# Designing a nanobody against ClpS

The target is the bacterial ATP-dependent Clp protease adapter protein ClpS.

Target sequence: MYKVLMLNDDYTPMDFVVHILLKYFQKSEDEAVQIMLNVHQTGVGICGVYSFEIAETKVMQVIDDAKRNEHPLQCTLEKE

Starting nanobody, numbered sequentially along the chain: QVQLVESGGGLVQAEGSLRLSCLVSGDTSDGLIMGWYRQAPGKQREFVARIMNYSPPVYADSVRGRFTISKDNSKKTLYLQMGSLQPEDTAVYYCRLRMVEVYWGQGTQVTVSS

All structures and binding effects described here are computed, not measured.

## N53F + Y54W

What happens when two neighbors in the binder's CDR2 loop become larger and more hydrophobic? Predicted affinity decreases sharply. Asn53 donates or accepts hydrogen bonds and forms one with target Asp15, which phenylalanine only grazes. Tyr54 lies against target Asp15, Phe16, His19 and Asn69 and hydrogen-bonds to His71. Tryptophan keeps that packing and reaches Pro13, but bonds to Asp15 instead of His71. Either lost bond could matter, and the starting design remains the current lead.

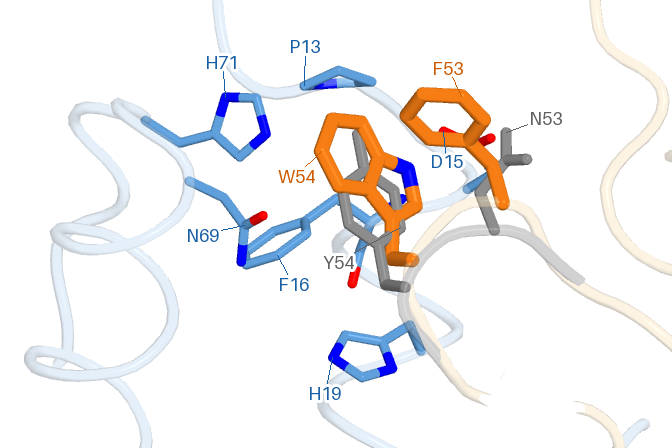
N53F + Y54W near target Asp15, His19 and His71, with old side chains gray, new ones orange and target residues blue. Dashes in these pictures mark polar contacts in a single prediction; the discussion ignores those that don't recur across predictions.

## Y54S + R98K

Can serine replace the CDR2 tyrosine while lysine replaces a CDR3 arginine? The pair is predicted to weaken binding greatly, and the variant cannot be placed reliably on the target. In the current lead, Arg98 rests against target Glu29 and Val33 and forms salt bridges with Glu29 and Asp30. Altering both it and Tyr54 may loosen two anchors at once.

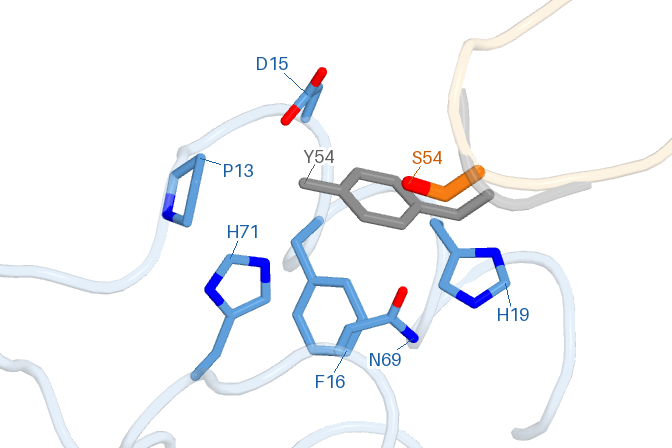
Y54S, with the variant laid onto the earlier pose, near target Phe16, His19 and His71.

## S55Q

How does a longer polar side chain fare at position 55 in CDR2? Predicted affinity increases. Ser55 makes a hydrogen bond to target His19. Glutamine keeps one, adds another to that residue's backbone, and packs against it as well. Its extra reach and two-sided amide probably allow this fuller engagement. S55Q enters the current lead.

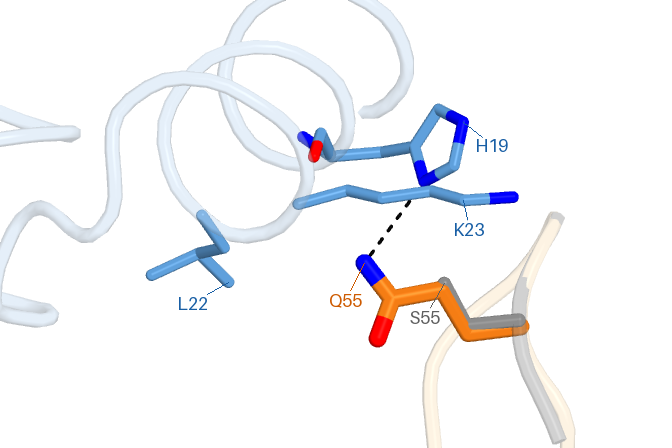
S55Q beside target His19, Leu22 and Lys23.

## Y54F

Does Tyr54 need its hydroxyl group? Removing it is computed to be unfavorable. Phenylalanine preserves the packing on target Asp15, Phe16, His19 and Asn69, but cannot hydrogen-bond to His71. That bond is the likely source of the difference, and tyrosine stays.

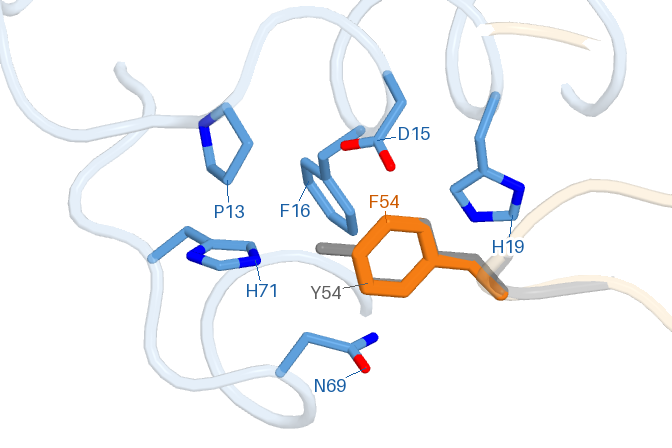
Y54F among target Asp15, Phe16, His19, Asn69 and His71.

## Q55F

What about an aromatic ring at position 55? It is predicted to weaken binding considerably. Phenylalanine touches more of the target helix, lying against His19, Leu22 and Lys23, yet gives up both hydrogen bonds to His19. Broader packing apparently cannot replace those polar contacts, so Gln55 is retained.

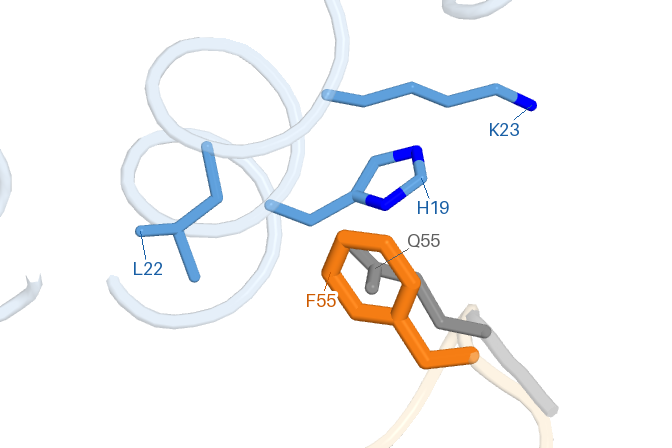
Q55F beside target His19, Leu22 and Lys23.

## I33M

What follows from exchanging a branched CDR1 side chain for a flexible one? The change is computed to be favorable. Methionine packs against target Glu29 just as isoleucine does, while the binder's neighboring Leu32 gains contact with target Val18. The unbranched chain may let the loop settle more closely. Met33 is carried forward.

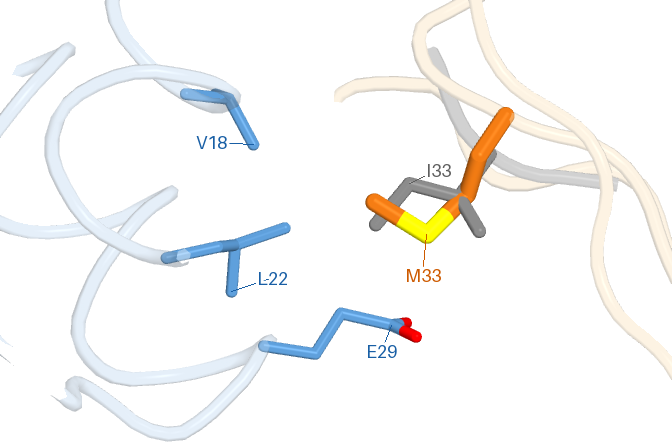
I33M near target Val18, Leu22 and Glu29.

## D30G + G31A

Suppose CDR1 loses an aspartate and gains a methyl group next door? Together, these changes are predicted to strengthen binding. The binder's Asp30 rests on target Met14, which glycine hardly reaches, and position 31 only brushes target Asp15 before and after. These contacts do not explain the gain, though shedding a negative charge near an acidic surface might help. Both changes join the current lead, with neither credited alone.

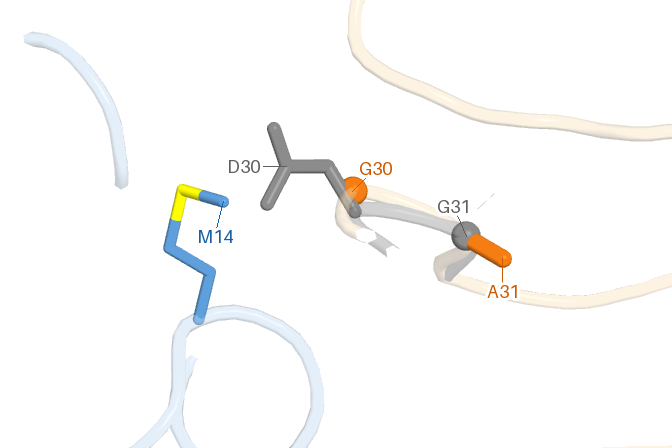
D30G + G31A near target Met14.

## Y54F + R98M

How does the binder respond to nonpolar replacements in both CDR2 and CDR3? Predicted affinity decreases steeply, and no dependable binding arrangement emerges. Phenylalanine cannot bond to target His71, and methionine has no charge for Glu29 and Asp30. Y54F alone costs less in an earlier design, suggesting that the lost salt bridges add to the damage. The pair is dropped.

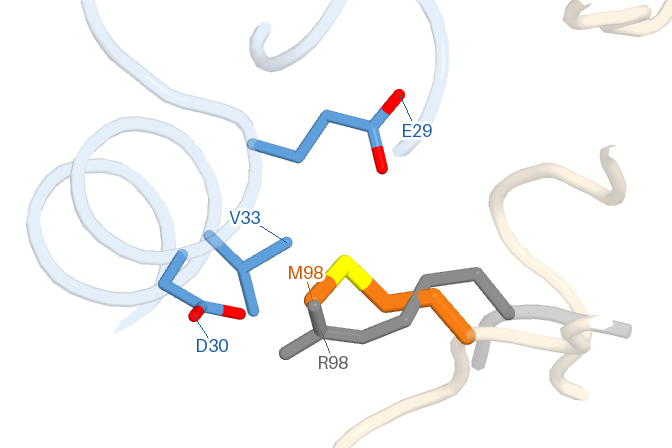
R98M near target Glu29, Asp30 and Val33.

## Y54S

Is a hydroxyl without the ring enough at position 54? Serine is predicted to weaken binding. It seems too short to stand in for tyrosine, keeping only a glancing contact with target Asn69. The binder's Leu32 picks up target Val33, and its Met52 trades Leu22 for Val18, apparently without making up the loss. Tyr54 remains.

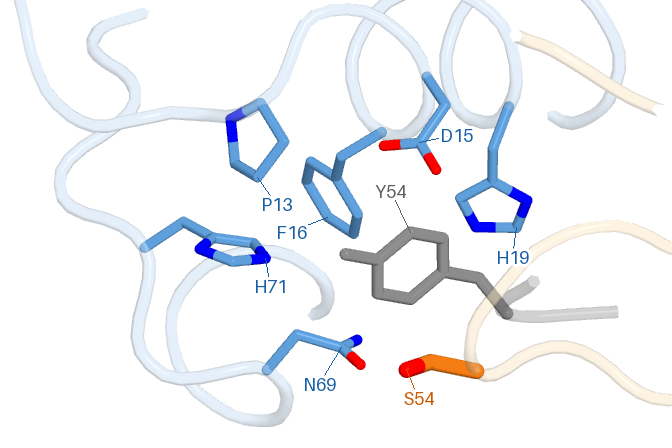
Y54S near target Phe16, His19, Asn69 and His71.

## Y54M

Could a long, flexible hydrophobic chain serve there? Methionine is computed to be strongly unfavorable. It holds no lasting contact with the target, so both the ring's packing and the His71 bond disappear. The binder's Leu32 and Met52 shift as they do with serine. The contacts do not clearly show why this penalty is larger, and the current lead stands.

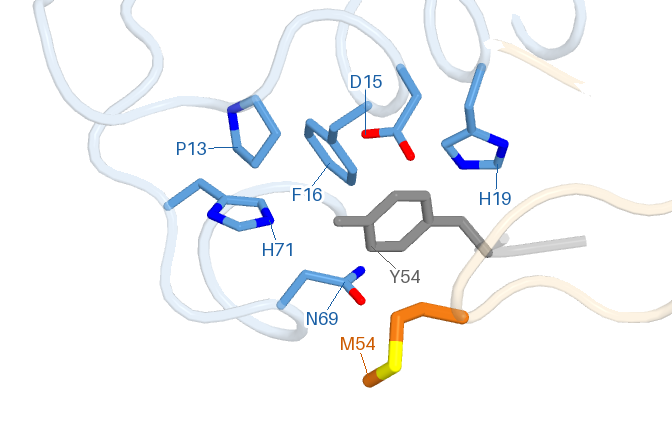
Y54M near target Phe16, His19, Asn69 and His71.

## R98K

Are arginine and lysine interchangeable at position 98? With lysine, predicted affinity decreases. It keeps the salt bridge to target Asp30 but loses the one to Glu29, along with the packing on Glu29 and Val33. Arginine's broad guanidinium group can probably span two carboxylates better than a single amine can. Arg98 is kept.

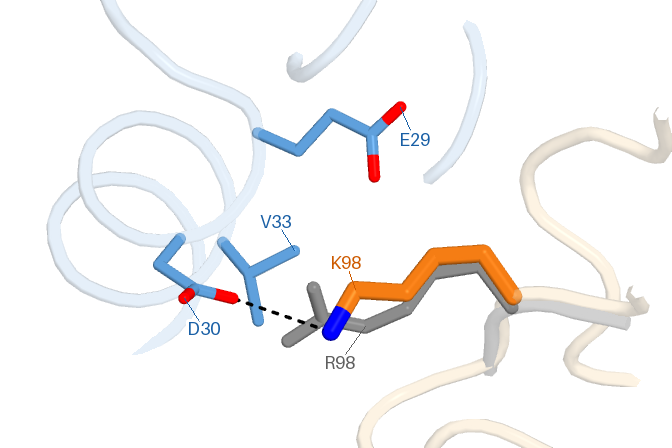
R98K near target Glu29, Asp30 and Val33.

## Y54N

What does a small amide offer in place of Tyr54? This change is computed to be unfavorable. Asparagine only skims target Asn69 and makes no bond to His71, while the binder's Leu32 and Met52 rearrange as with serine. Hydrogen-bonding ability seems of little use without a ring to position it, and the change is set aside.

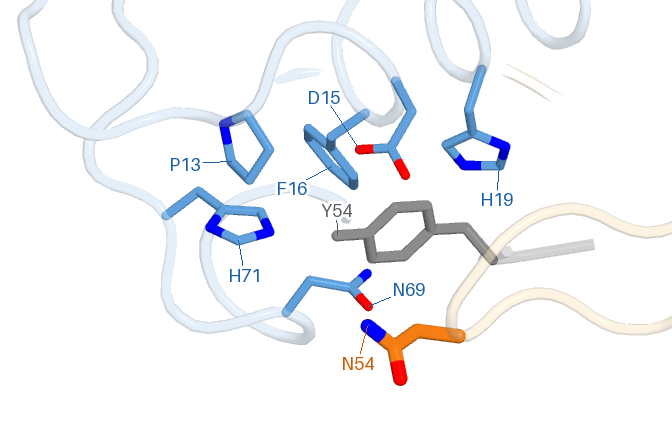
Y54N near target Phe16, His19, Asn69 and His71.

## L32F + R50Y

What comes of adding aromatic rings to both CDR1 and CDR2? The combination is predicted to weaken binding markedly. Leu32 nestles against target Met14, Asp15, Val18 and Met36, whereas phenylalanine loses both methionines and gains Val33. Arg50's faint contact with target Leu22 vanishes with tyrosine. The binder's Gln55 also loses part of its hold on His19, and target Val33 now meets binder Val100 instead of Arg98. The added bulk may displace the interface, and neither change is kept.

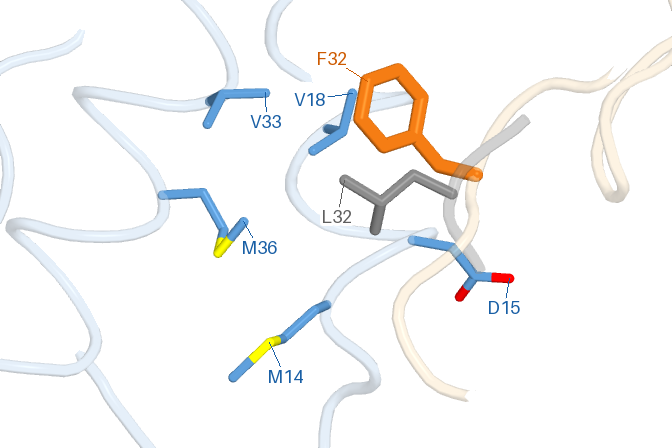
L32F near target Met14, Asp15, Val18, Val33 and Met36.

## L32I + R96G

What if Leu32 becomes its isomer and Arg96 in CDR3 loses its side chain? Predicted affinity decreases by a wide margin. Isoleucine retains target Asp15 and Val18 but misses Met14 and Met36. Glycine removes Arg96's salt bridge to target Glu29, and Arg98 lets go of Glu29 too. The binder's Arg50 pairs with that glutamate instead, and Met52 gains Val18. Either change could drive the loss, and the current lead is unchanged.

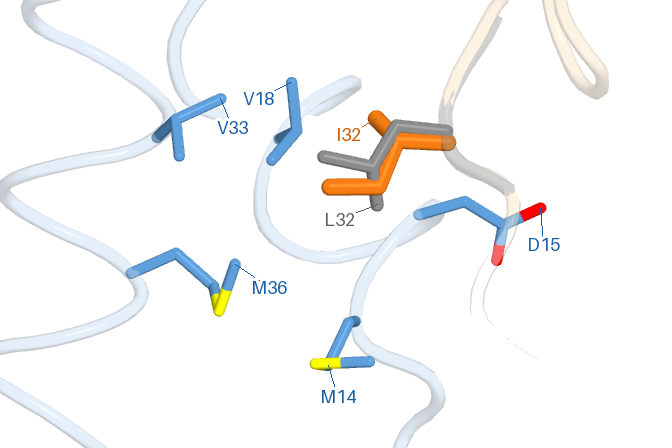
L32I near target Met14, Asp15, Val18 and Met36.

## G30S + L32R

How is a more polar CDR1 received? It is computed to be highly unfavorable. Serine loses glycine's marginal contact with target Met14. Arginine touches only Asp15, without a salt bridge, and abandons Met14, Val18 and Met36. A charged group plausibly suits this hydrophobic patch poorly, although its effect is not isolated. Both changes are discarded.

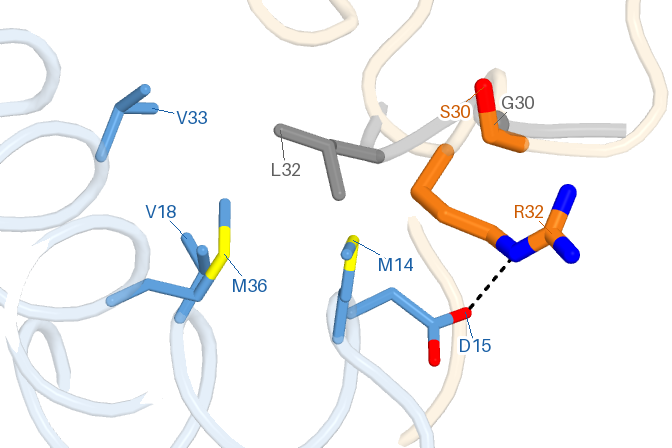
G30S + L32R near target Met14, Asp15, Val18 and Met36.

## Y54E + R96K

What results from an acid at position 54 and lysine at 96? These changes are predicted to weaken binding. Lysine preserves the salt bridge to target Glu29, but glutamate scarcely meets Asn69 and loses tyrosine's other contacts. The binder's Leu32 moves from Val18 to Val33, Met33 gains Leu22, and Met52 exchanges Leu22 for Asp15. The missing tyrosine is the likelier cause, given its other replacements. The pair is not adopted.

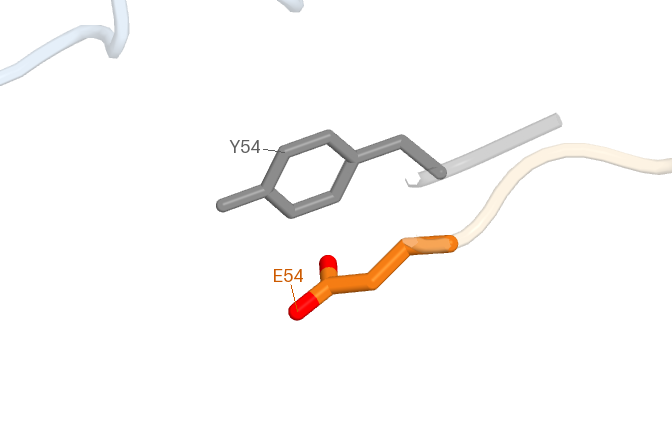
Y54E, with the old binder laid onto the new pose and no target residue close enough to draw.

## V58E

Does a negative charge at position 58 in CDR2 matter? Predicted affinity is essentially unchanged. Neither valine nor glutamate makes sustained contact with the target, which probably explains the tolerance. The current lead keeps Val58.

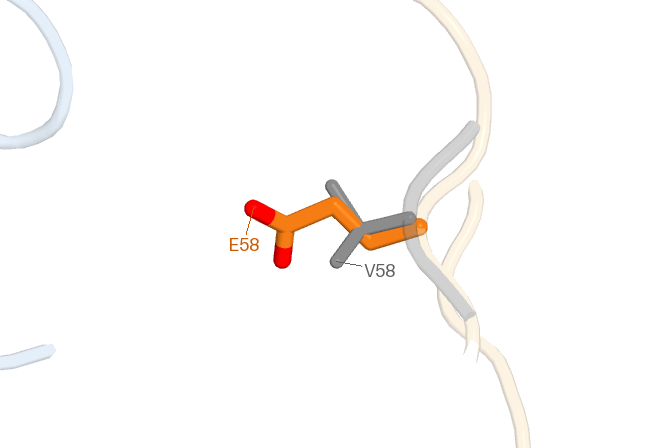
V58E, with no target residue close enough to draw.

## Q55H

Can a polar ring do the work of Gln55? Histidine is computed to be unfavorable. It still packs on target His19 and hydrogen-bonds to it, but the backbone bond is gone. The rigid ring presumably cannot satisfy both partners as the flexible amide does, so glutamine stays.

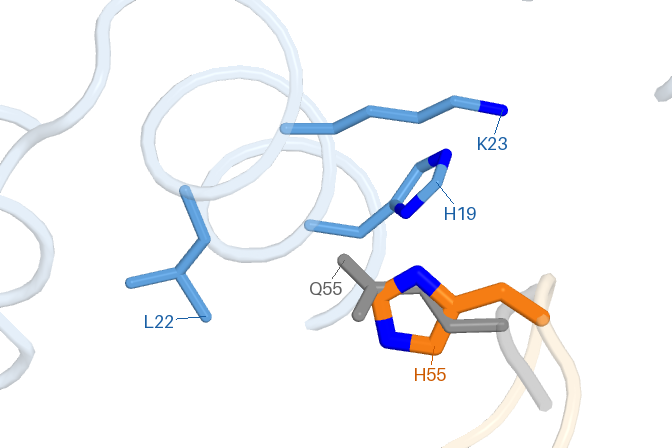
Q55H beside target His19, Leu22 and Lys23.

## R98P

What does proline do at position 98? It is predicted to weaken binding severely, leaving the binder's placement uncertain. Proline has no charge to offer target Glu29 and Asp30, and its constrained backbone may also distort CDR3. The change is rejected.

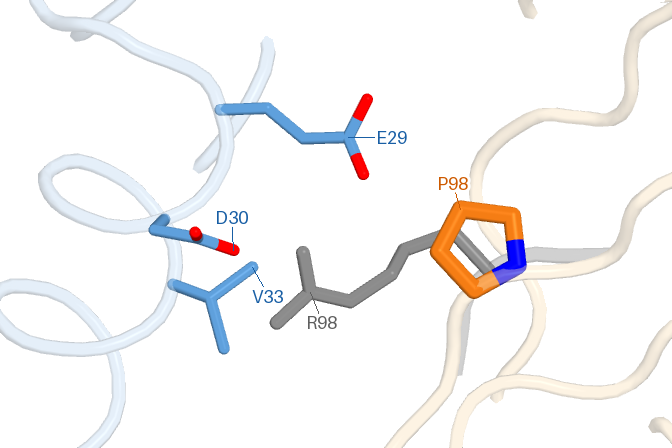
R98P, with the variant laid onto the earlier pose, near target Glu29, Asp30 and Val33.

## What ClpS wants from a binder

The best design overall carries D30G + G31A + I33M + S55Q. Its predicted affinity is far above that of the starting nanobody, and its interface is modelled with confidence.

Final sequence: QVQLVESGGGLVQAEGSLRLSCLVSGDTSGALMMGWYRQAPGKQREFVARIMNYQPPVYADSVRGRFTISKDNSKKTLYLQMGSLQPEDTAVYYCRLRMVEVYWGQGTQVTVSS

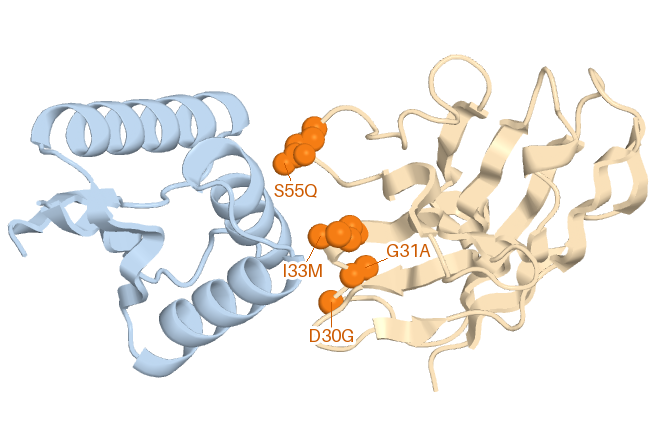
The final complex, with the target pale blue, the binder pale orange and side chains that differ from the start as orange spheres.

In CDR2, the predictions favor tyrosine at 54, whose ring packs against target Asp15, Phe16, His19 and Asn69 while its hydroxyl reaches His71. They favor glutamine at 55, which bonds to both the side chain and backbone of target His19. Alongside these, the binder's Asn53 bonds to Asp15 and its Met52 covers His19 and Leu22.

In CDR3, they favor arginine at 98 to bridge target Glu29 and Asp30. A positive charge at 96 also pairs with Glu29, and the binder's Val100 packs on Leu37.

In CDR1, they favor methionine at 33 and the glycine and alanine pair at 30 and 31. Leucine at 32 appears to fit target Met14, Val18 and Met36 best, though its replacements are tested only alongside other changes.

The predictions argue against removing the ring or hydroxyl at 54, trading hydrogen bonds for hydrophobic bulk at 55, and replacing Arg98, even with lysine.